The target is a phage tail assembly chaperone protein from Pseudomonadota, possibly a single domain of it: MNNNDMPTIELDYPIIRGTGDKAKEIKEFTLRRPMGGDLRGQSLIDISMAKVDALAVVLPRISNPVIHEHEVKNMDAADLMDVGLTIASFFTKAKHQLQAETAAIPTV

The starting design is a nanobody of 114 residues: QVQLQESGGGLVQAGGSLRLSCAASGSISNILYMGWYRQAPGKQREFVAISGVLADFYAGSVKGRFTISRDNAKNTVYLQMNSLEPEDTAVYYCNVKTRHGKYWGQGTQVTVSA

The two are predicted to dock like this:
Amino acid sequence: MNNNDMPTIELDYPIIRGTGDKAKEIKEFTLRRPMGGDLRGQSLIDISMAKVDALAVVLPRISNPVIHEHEVKNMDAADLMDVGLTIASFFTKAKHQLQAETAAIPTV
Amino acid sequence: QVQLQESGGGLVQAGGSLRLSCAASGSISNILYMGWYRQAPGKQREFVAISGVLADFYAGSVKGRFTISRDNAKNTVYLQMNSLEPEDTAVYYCNVKTRHGKYWGQGTQVTVSA
Repeated sequence: MNNNDMPTIELDYPIIRGTGDKAKEIKEFTLRRPMGGDLRGQSLIDISMAKVDALAVVLPRISNPVIHEHEVKNMDAADLMDVGLTIASFFTKAKHQLQAETAAIPTV
Repeated sequence: QVQLQESGGGLVQAGGSLRLSCAASGSISNILYMGWYRQAPGKQREFVAISGVLADFYAGSVKGRFTISRDNAKNTVYLQMNSLEPEDTAVYYCNVKTRHGKYWGQGTQVTVSA
């Protein structure tokens, strides 16, 4: 996978791993393009709407460093929204990344 | 590096309208989403609207009054603000996400007088 195609999530609220003197802070991670297996069992719309249960399944599969399920469930809502919107950017084919796709925005 | 140029803020009477613009320029065209946040004095920054790939999202307080739109050829996002109320008074910040990070504008003041 081309590293230039791996979007970065910069966390507004870093994840703290470990305890004591050697606790680590995760301030950012990258996402690789998900494959069908990474998305198995999850709705693309749920991921795009930043549904926590869907992100908790998908994010551990595609993040570097790996972001664990319990960390996703404790992630700040603003960071979850950033993740969901960023993953959704993978759901369009290259030929559909033109202006025409944005004109077809669903009515809510 | 991405540079954001916001415009369209100002003073308006309650019930009025403003249209904010934010043009992204610089070394990249891979914009993943664009949107708007705002911060009133003494309050936390709050989400206003985001134009995503599959849908647009609005804060409940602005839904039905504000409309986000995007011109991908110009890498520009707009916020049409109608039926403005004094509680909409805030500095409005453009937010742009690329593959390399998030970028924030310097903000544009919107003041709605009673």

The site on the target combines a helical face (Met81, Asp82, Leu85, Thr86, Ser89, Phe91), nearby Ser48 and Met49, and an N-terminal stretch that includes a short strand from Thr8 to Glu10. The nanobody's CDR1 and CDR2 lie mainly against the helices, while CDR3 follows the strand and reaches across to Asp82. Residues are numbered sequentially along each chain, without an antibody numbering scheme, and every replacement is in the nanobody. All structures and binding outcomes here come from computation, with nothing measured.

## Mutant 1: positions 54 and 101

L54F and G101L together leave predicted affinity about level with the starting design. In CDR2, Leu54 rests against the target's Ser48 and Phe91, whereas the bulkier Phe54 keeps only Ser48. Leu101 in CDR3 merely grazes the target's Glu10, as glycine does. The pose moves and the binder's Val53 picks up the target's Thr92, so contacts seem to be traded for little net effect. Neither replacement is kept.

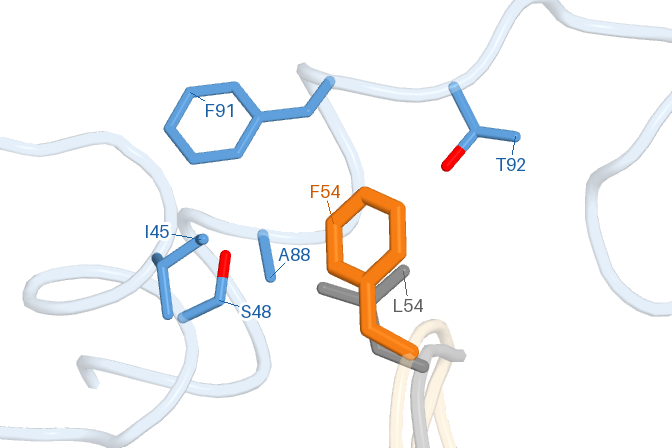
L54F near the target's Ser48, Phe91 and Thr92, with the old side chain in gray, the new one in orange and target residues in blue. Only one of the repeated predictions is pictured each time, with dashes for its possible hydrogen bonds; a bond that most other predictions lack is treated as absent in the text.

## Mutant 2: positions 32 and 99

Predicted affinity rises with L32I and R99T. In CDR1, Leu32 touches the target's Pro7 and Ser89; in the shifted pose, Ile32 touches Thr86 and Ser89, perhaps because its earlier branch point suits the helix surface. In CDR3, Thr99 gives up arginine's packing and hydrogen bond with the target's Asp5, but retains Pro7 and the backbone hydrogen bond to Thr8. Threonine favors extended backbones, which may help this strand-like pairing. The binder's Val53 also gains the target's Thr92. The credit cannot be divided, and both replacements are carried forward in the best design so far.

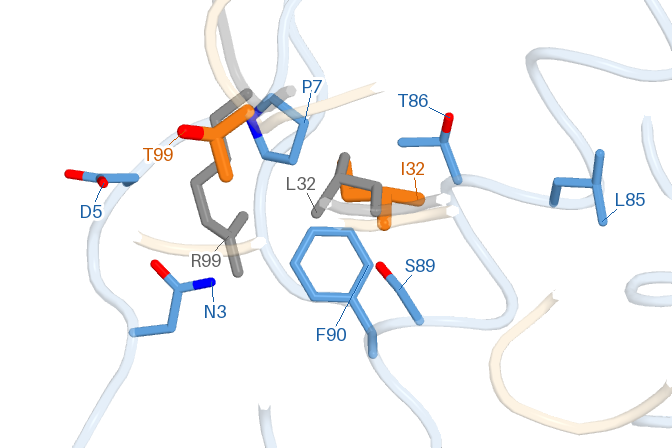
R99T and L32I with the target's Asp5, Pro7, Thr86 and Ser89.

## Mutant 3: positions 33 and 98

Adding Y33W and T98L makes predicted affinity rise again. Tyr33 in CDR1 hydrogen-bonds to the target's Asp82 and lies on Leu85. Trp33 does both and also packs against Asp82, as fits a broader ring that still offers a hydrogen bond donor. Position 98 in CDR3 has no lasting target contact with either side chain, so any effect there is probably indirect. Nearby, the binder's His100 gains a hydrogen bond to the target's Thr8, and its Lys102 gains one to the backbone of Glu10. Both replacements are kept.

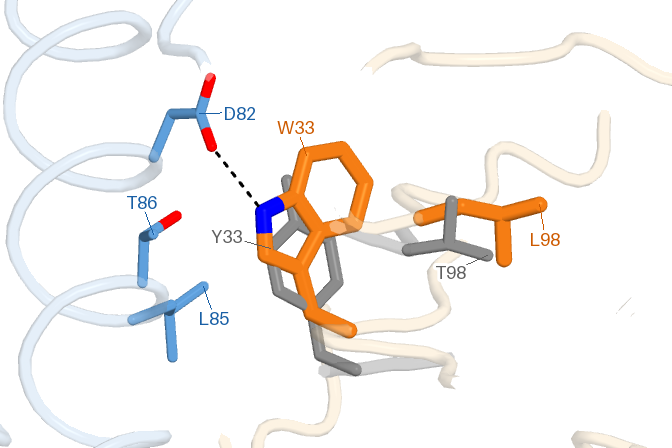
Y33W and T98L with the target's Asp82, Leu85 and Thr86.

## Mutant 4: position 55

With A55V alone, predicted affinity rises. Ala55 in CDR2 hardly reaches the target's Met49 and Leu85, while Val55 settles against Ser48 and Met49. The extra methyl groups probably fill a small gap beside the nonpolar methionine. This mutant becomes the best design so far, carrying L32I, Y33W, A55V, T98L and R99T.

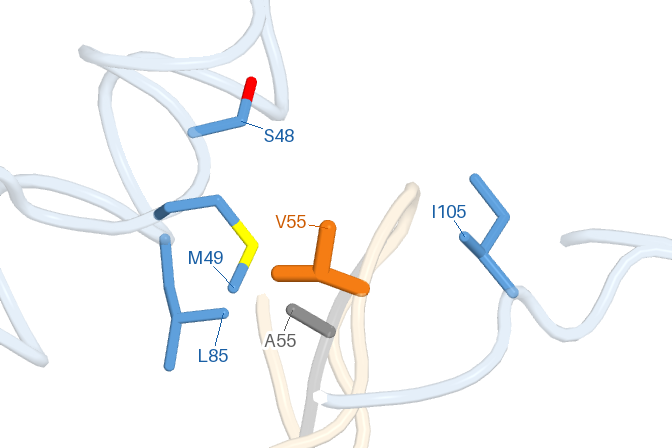
A55V beside the target's Ser48, Met49 and Leu85.

## Mutant 5: positions 32 and 100

I32N with H100N makes predicted affinity fall sharply. Ile32, which by now touches the target's Pro7 as well as Thr86 and Ser89, gives way to a polar side chain that hydrogen-bonds to Ser89 but loses Pro7. Asn100 drops histidine's hydrogen bond to the target's Thr8.

As the pose shifts, the binder's Lys97 exchanges its packing on the target's Asp82 and Thr86 for a hydrogen bond to Thr86, and Lys102 loses its bond to the Glu10 backbone. The new polar contacts apparently cannot offset the looser fit, and the pair is dropped.

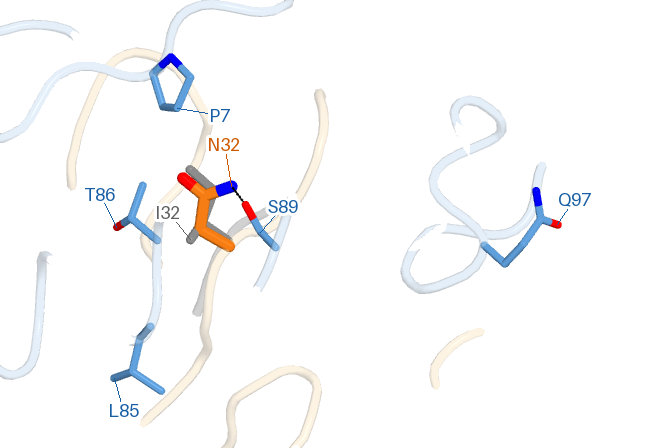
I32N among the target's Pro7, Thr86 and Ser89.

## Mutant 6: positions 52 and 101

For G52A and G101Y, predicted affinity falls. Ala52 in CDR2 makes firmer contact with the target's Leu85 than glycine does, while Tyr101 still only brushes Glu10. Elsewhere the binder's Ile32, Val53 and Val55 lose the target's Pro7, Ser89 and Ser48, respectively. Removing a glycine may crowd or reshape a loop, though either replacement could be responsible. Both glycines stay.

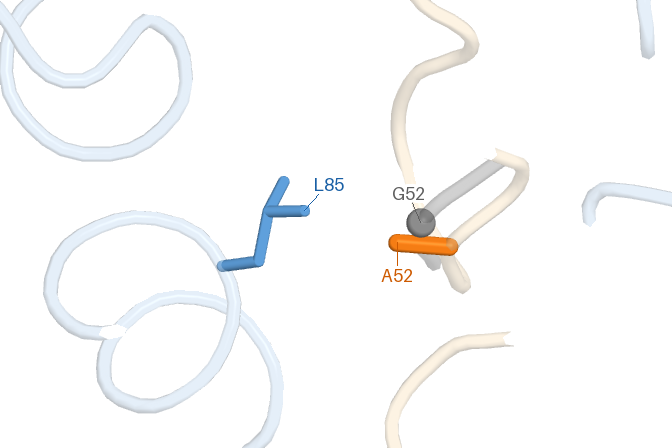
G52A next to the target's Leu85.

## Mutant 7: positions 32 and 33

I32L and W33Y restore the original CDR1, and predicted affinity falls steeply. Leu32 lacks isoleucine's contact with the target's Thr86, and Tyr33 keeps the hydrogen bond to Asp82 but no longer packs against it. The pose moves, with the same changes at the binder's Lys97 and Lys102 as in mutant 5. Ile32 and Trp33 therefore matter as a pair, plausibly by seating CDR1 on the helix in a way that also positions CDR3. Both are retained.

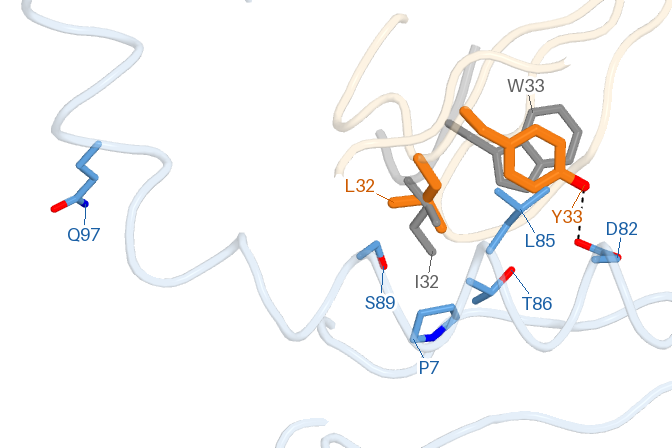
I32L and W33Y with the target's Pro7, Asp82, Leu85, Thr86 and Ser89.

## Mutant 8: position 31

Predicted affinity holds roughly steady with I31L. Neither side chain at this CDR1 position keeps up a contact with the target, and exchanging one aliphatic residue for another makes little difference despite a shift in pose. Ile31 stays.

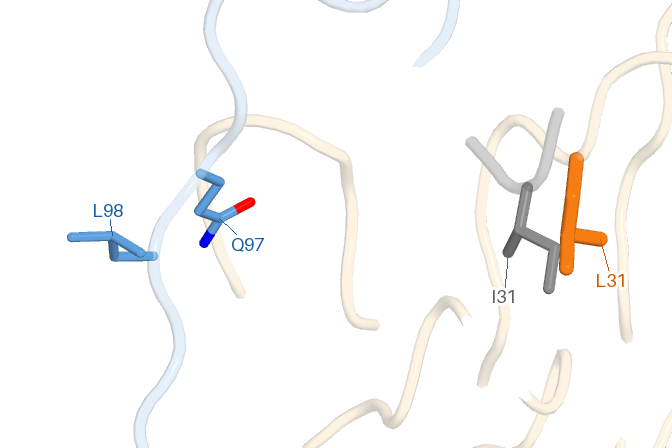
I31L with the target's Gln97 and Leu98.

## Mutant 9: position 31

I31E, at the same position, causes predicted affinity to fall. Glutamate has no stable target contact either, so the contacts do not explain the result. A negative charge might disturb the loop or be repelled at a distance by this acidic target, but that is conjecture. The replacement is discarded.

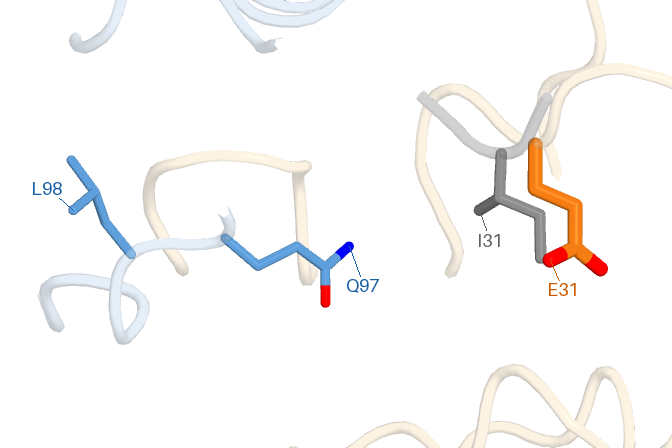
I31E with the target's Gln97 and Leu98.

## Mutant 10: positions 55 and 100

Predicted affinity falls when V55F is combined with H100L. Phe55 keeps the target's Ser48 and Met49 and extends to Ile45. Leu100 cannot form histidine's hydrogen bond to the target's Thr8 and only skims Met6, Thr8 and Glu10. In the altered pose, the binder's Phe57 loses the target's Met81, and Lys97 again trades its packing for a hydrogen bond to Thr86. The large ring, the missing histidine or both could be the cause, and neither replacement is kept.

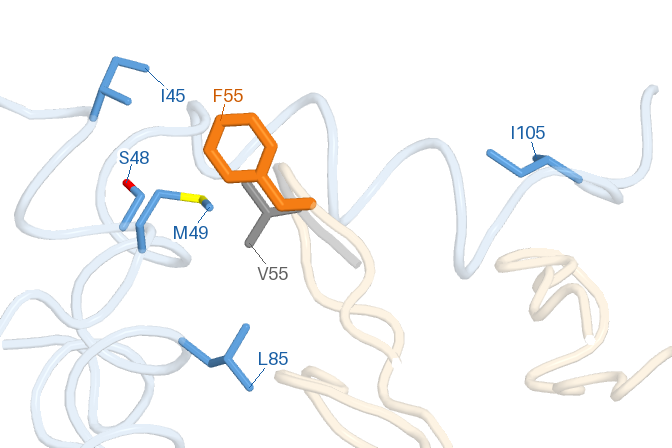
V55F against the target's Ile45, Ser48 and Met49.

## Mutant 11: positions 33 and 99

W33Y and T99R return two starting residues, and predicted affinity falls. This time Tyr33 matches tryptophan's contacts with the target's Asp82 and Leu85, and Arg99 regains Asp5. The losses lie elsewhere: the binder's Lys97 stops packing on Asp82 and Thr86, and Lys102 loses its bond to the Glu10 backbone. Mutant 7 shares these losses and W33Y, which suggests that tryptophan helps hold CDR3 in place. The best design so far is unchanged.

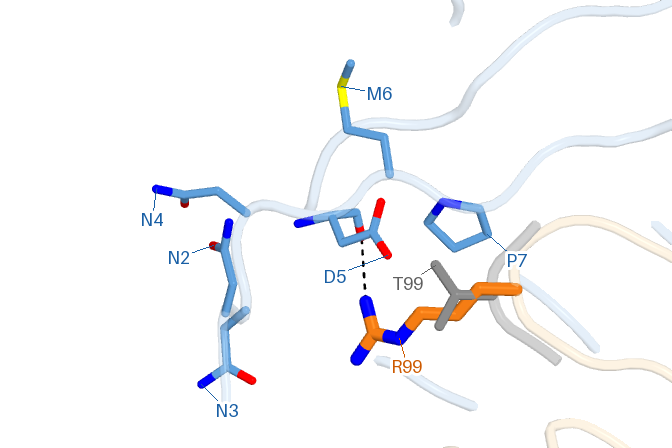
T99R along the target's N-terminal residues, including Asp5, Met6 and Pro7.

## Mutant 12: positions 32 and 55

With I32Y and V55I, predicted affinity falls. Both larger side chains keep their predecessors' target partners: Pro7, Thr86 and Ser89 for Tyr32, and Ser48 and Met49 for Ile55. Yet the pose shifts, the binder's Thr99 loses the target's Pro7, and Lys97 once more swaps its packing for the Thr86 hydrogen bond. Added bulk at one or both positions may push the binder out of its close fit. The pair is set aside.

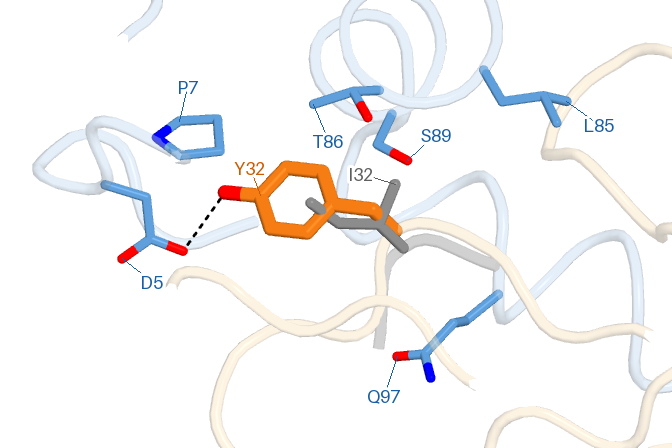
I32Y among the target's Pro7, Thr86 and Ser89.

## Mutant 13: positions 53 and 101

V53L and G101S have little effect on predicted affinity. Leu53 in CDR2 lies on the target's Ser89 and Thr92 just as valine does, and Ser101 remains at the fringe of Glu10. The binder's Ile32 loses the target's Pro7 without an evident net cost. Neither replacement is adopted.

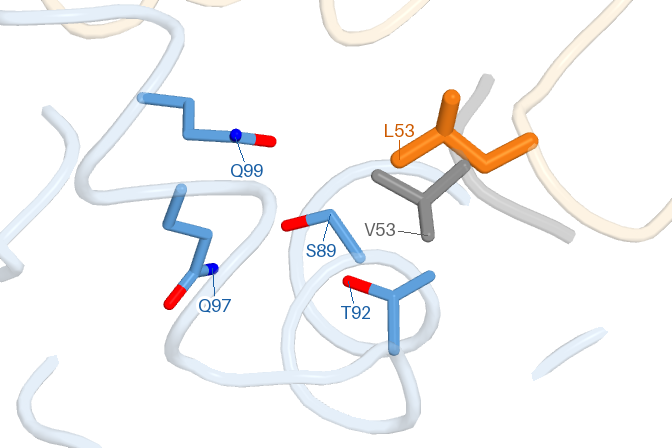
V53L beside the target's Ser89 and Thr92.

## Mutant 14: positions 31 and 99

A large fall in predicted affinity follows I31H and T99F. His31, like isoleucine, makes no sustained target contact. Phe99 preserves the target's Pro7 and the backbone bond to Thr8, and adds packing on Asp5. However, the pose moves, and the binder's Ile32, Val53 and Leu54 lose the target's Pro7, Ser89 and Phe91, respectively. A rigid ring at 99 may pry the interface apart, but mutant 9 shows that position 31 can matter without touching the target. Both replacements are dropped.

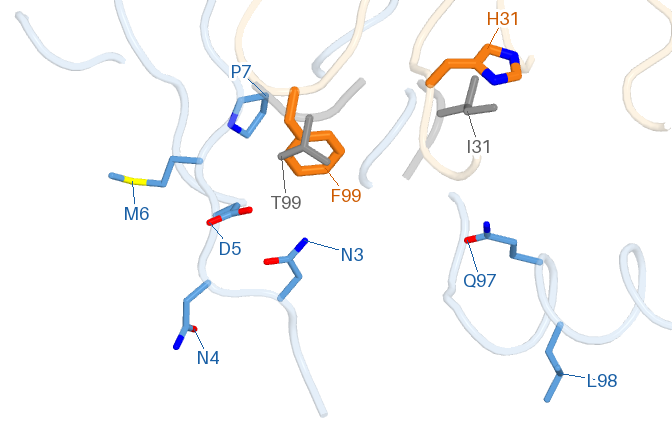
T99F and I31H with the target's Asp5, Pro7, Gln97 and Leu98.

## Mutant 15: positions 53 and 99

Predicted affinity stays about the same with V53D and T99R. Asp53 leaves the target's Ser89, but hydrogen-bonds to Thr92 and forms a salt bridge with Lys93. Arg99 recovers its contacts with the target's Asp5, while the binder's Ile32 loses Pro7 and Leu54 loses Phe91. Arginine is thus tolerable here, which points toward W33Y as the cause in mutant 11, unless Asp53 is masking a cost. The pair is not carried forward.

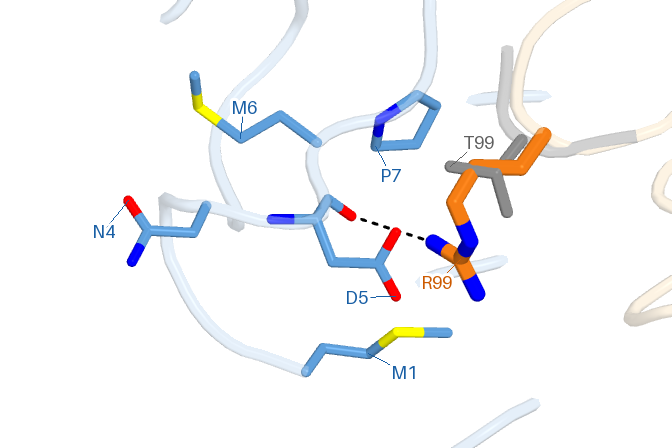
T99R beside the target's Asn4, Asp5, Met6 and Pro7.

## Mutant 16: position 57

On its own, F57T makes predicted affinity fall. Phe57 in CDR2 spans the target's Met49, Met81 and Leu85, whereas threonine scarcely reaches Met81, and the pose shifts. This greasy patch appears to need a large nonpolar partner, and flexible methionines fit well around an aromatic ring. Phe57 remains.

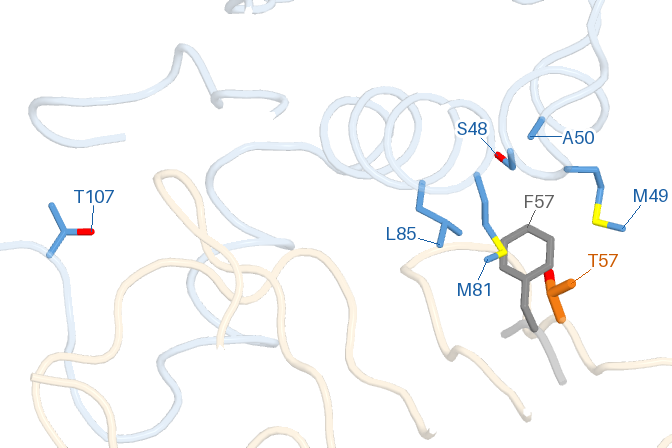
F57T facing the target's Met49, Met81 and Leu85.

## Mutant 17: position 53

V53T leaves predicted affinity essentially where it is. Threonine has roughly valine's shape with a hydroxyl in place of a methyl, and in a shifted pose it keeps the target's Ser89 but loses Thr92. That contact seems to be worth little. Val53 stays.

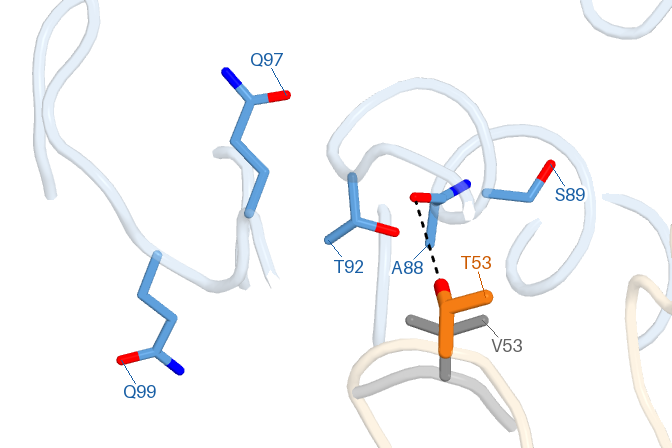
V53T near the target's Ser89 and Thr92.

## Mutant 18: position 53

Under V53G, predicted affinity is again nearly unchanged. Glycine gives up valine's contacts with the target's Ser89 and Thr92 altogether. Taken with the leucine, aspartate and threonine mutants, this suggests that the side chain at 53 contributes little even though it touches the target. The replacement is not kept.

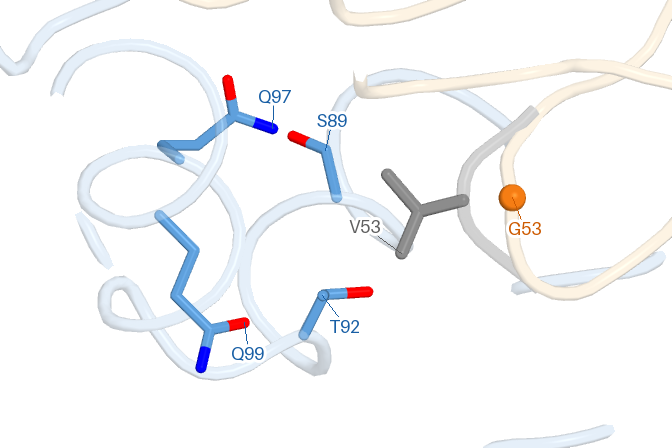
V53G near the target's Ser89 and Thr92.

## The final design and what the target favors

The best design overall is mutant 4, with L32I, Y33W, A55V, T98L and R99T. Its predicted affinity is far above that of the starting design, and its modelled interface is moderately confident.

Its sequence is: QVQLQESGGGLVQAGGSLRLSCAASGSISNIIWMGWYRQAPGKQREFVAISGVLVDFYAGSVKGRFTISRDNAKNTVYLQMNSLEPEDTAVYYCNVKLTHGKYWGQGTQVTVSA

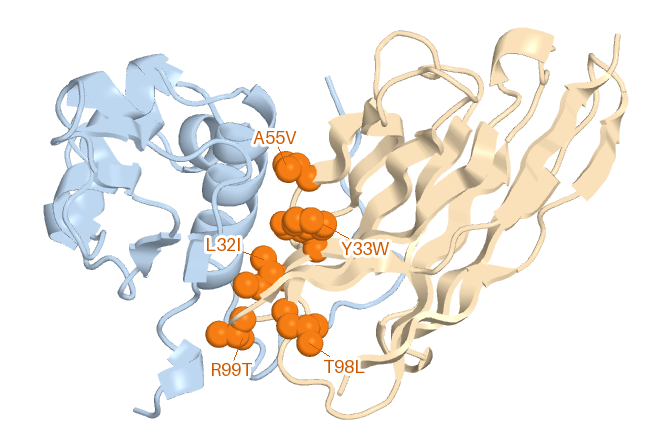
The final complex, with the target in pale blue, the binder in pale orange and the side chains that differ from the start as orange spheres.

The predictions favor nonpolar cover for the target's Met49, Met81 and Leu85. The binder supplies this with an aromatic ring at 57 and a compact valine at 55, each supported by a single replacement, alongside Phe47 and Ile50, which are untested. On the target's Asp82, Leu85, Thr86 and Ser89, they favor Ile32 and Trp33 together: a branched aliphatic side chain next to a broad ring that can donate a hydrogen bond.

In CDR3, the favored arrangement pairs the backbone at 99 with the target's Thr8, using threonine or possibly arginine, and keeps His100 hydrogen-bonded to Thr8 as well. The binder's Lys97 and Lys102, never replaced, meet the target's acidic Asp82 and Asp12. Every mutant in which Lys97 loses its packing on Asp82 and Thr86 falls in predicted affinity.

The predictions discourage a small polar residue at 57 and glutamate at 31. They also weigh against asparagine or tyrosine at 32, larger residues at 55, phenylalanine at 99, alanine at 52 and removal of His100, though each of these is seen only alongside another replacement. Position 53 accepts varied chemistry, and 101 tolerates leucine or serine, neither with an evident gain. Overall, the predictions favor side chains that fill a gap while preserving the surrounding fit, since a new contact often comes with losses elsewhere.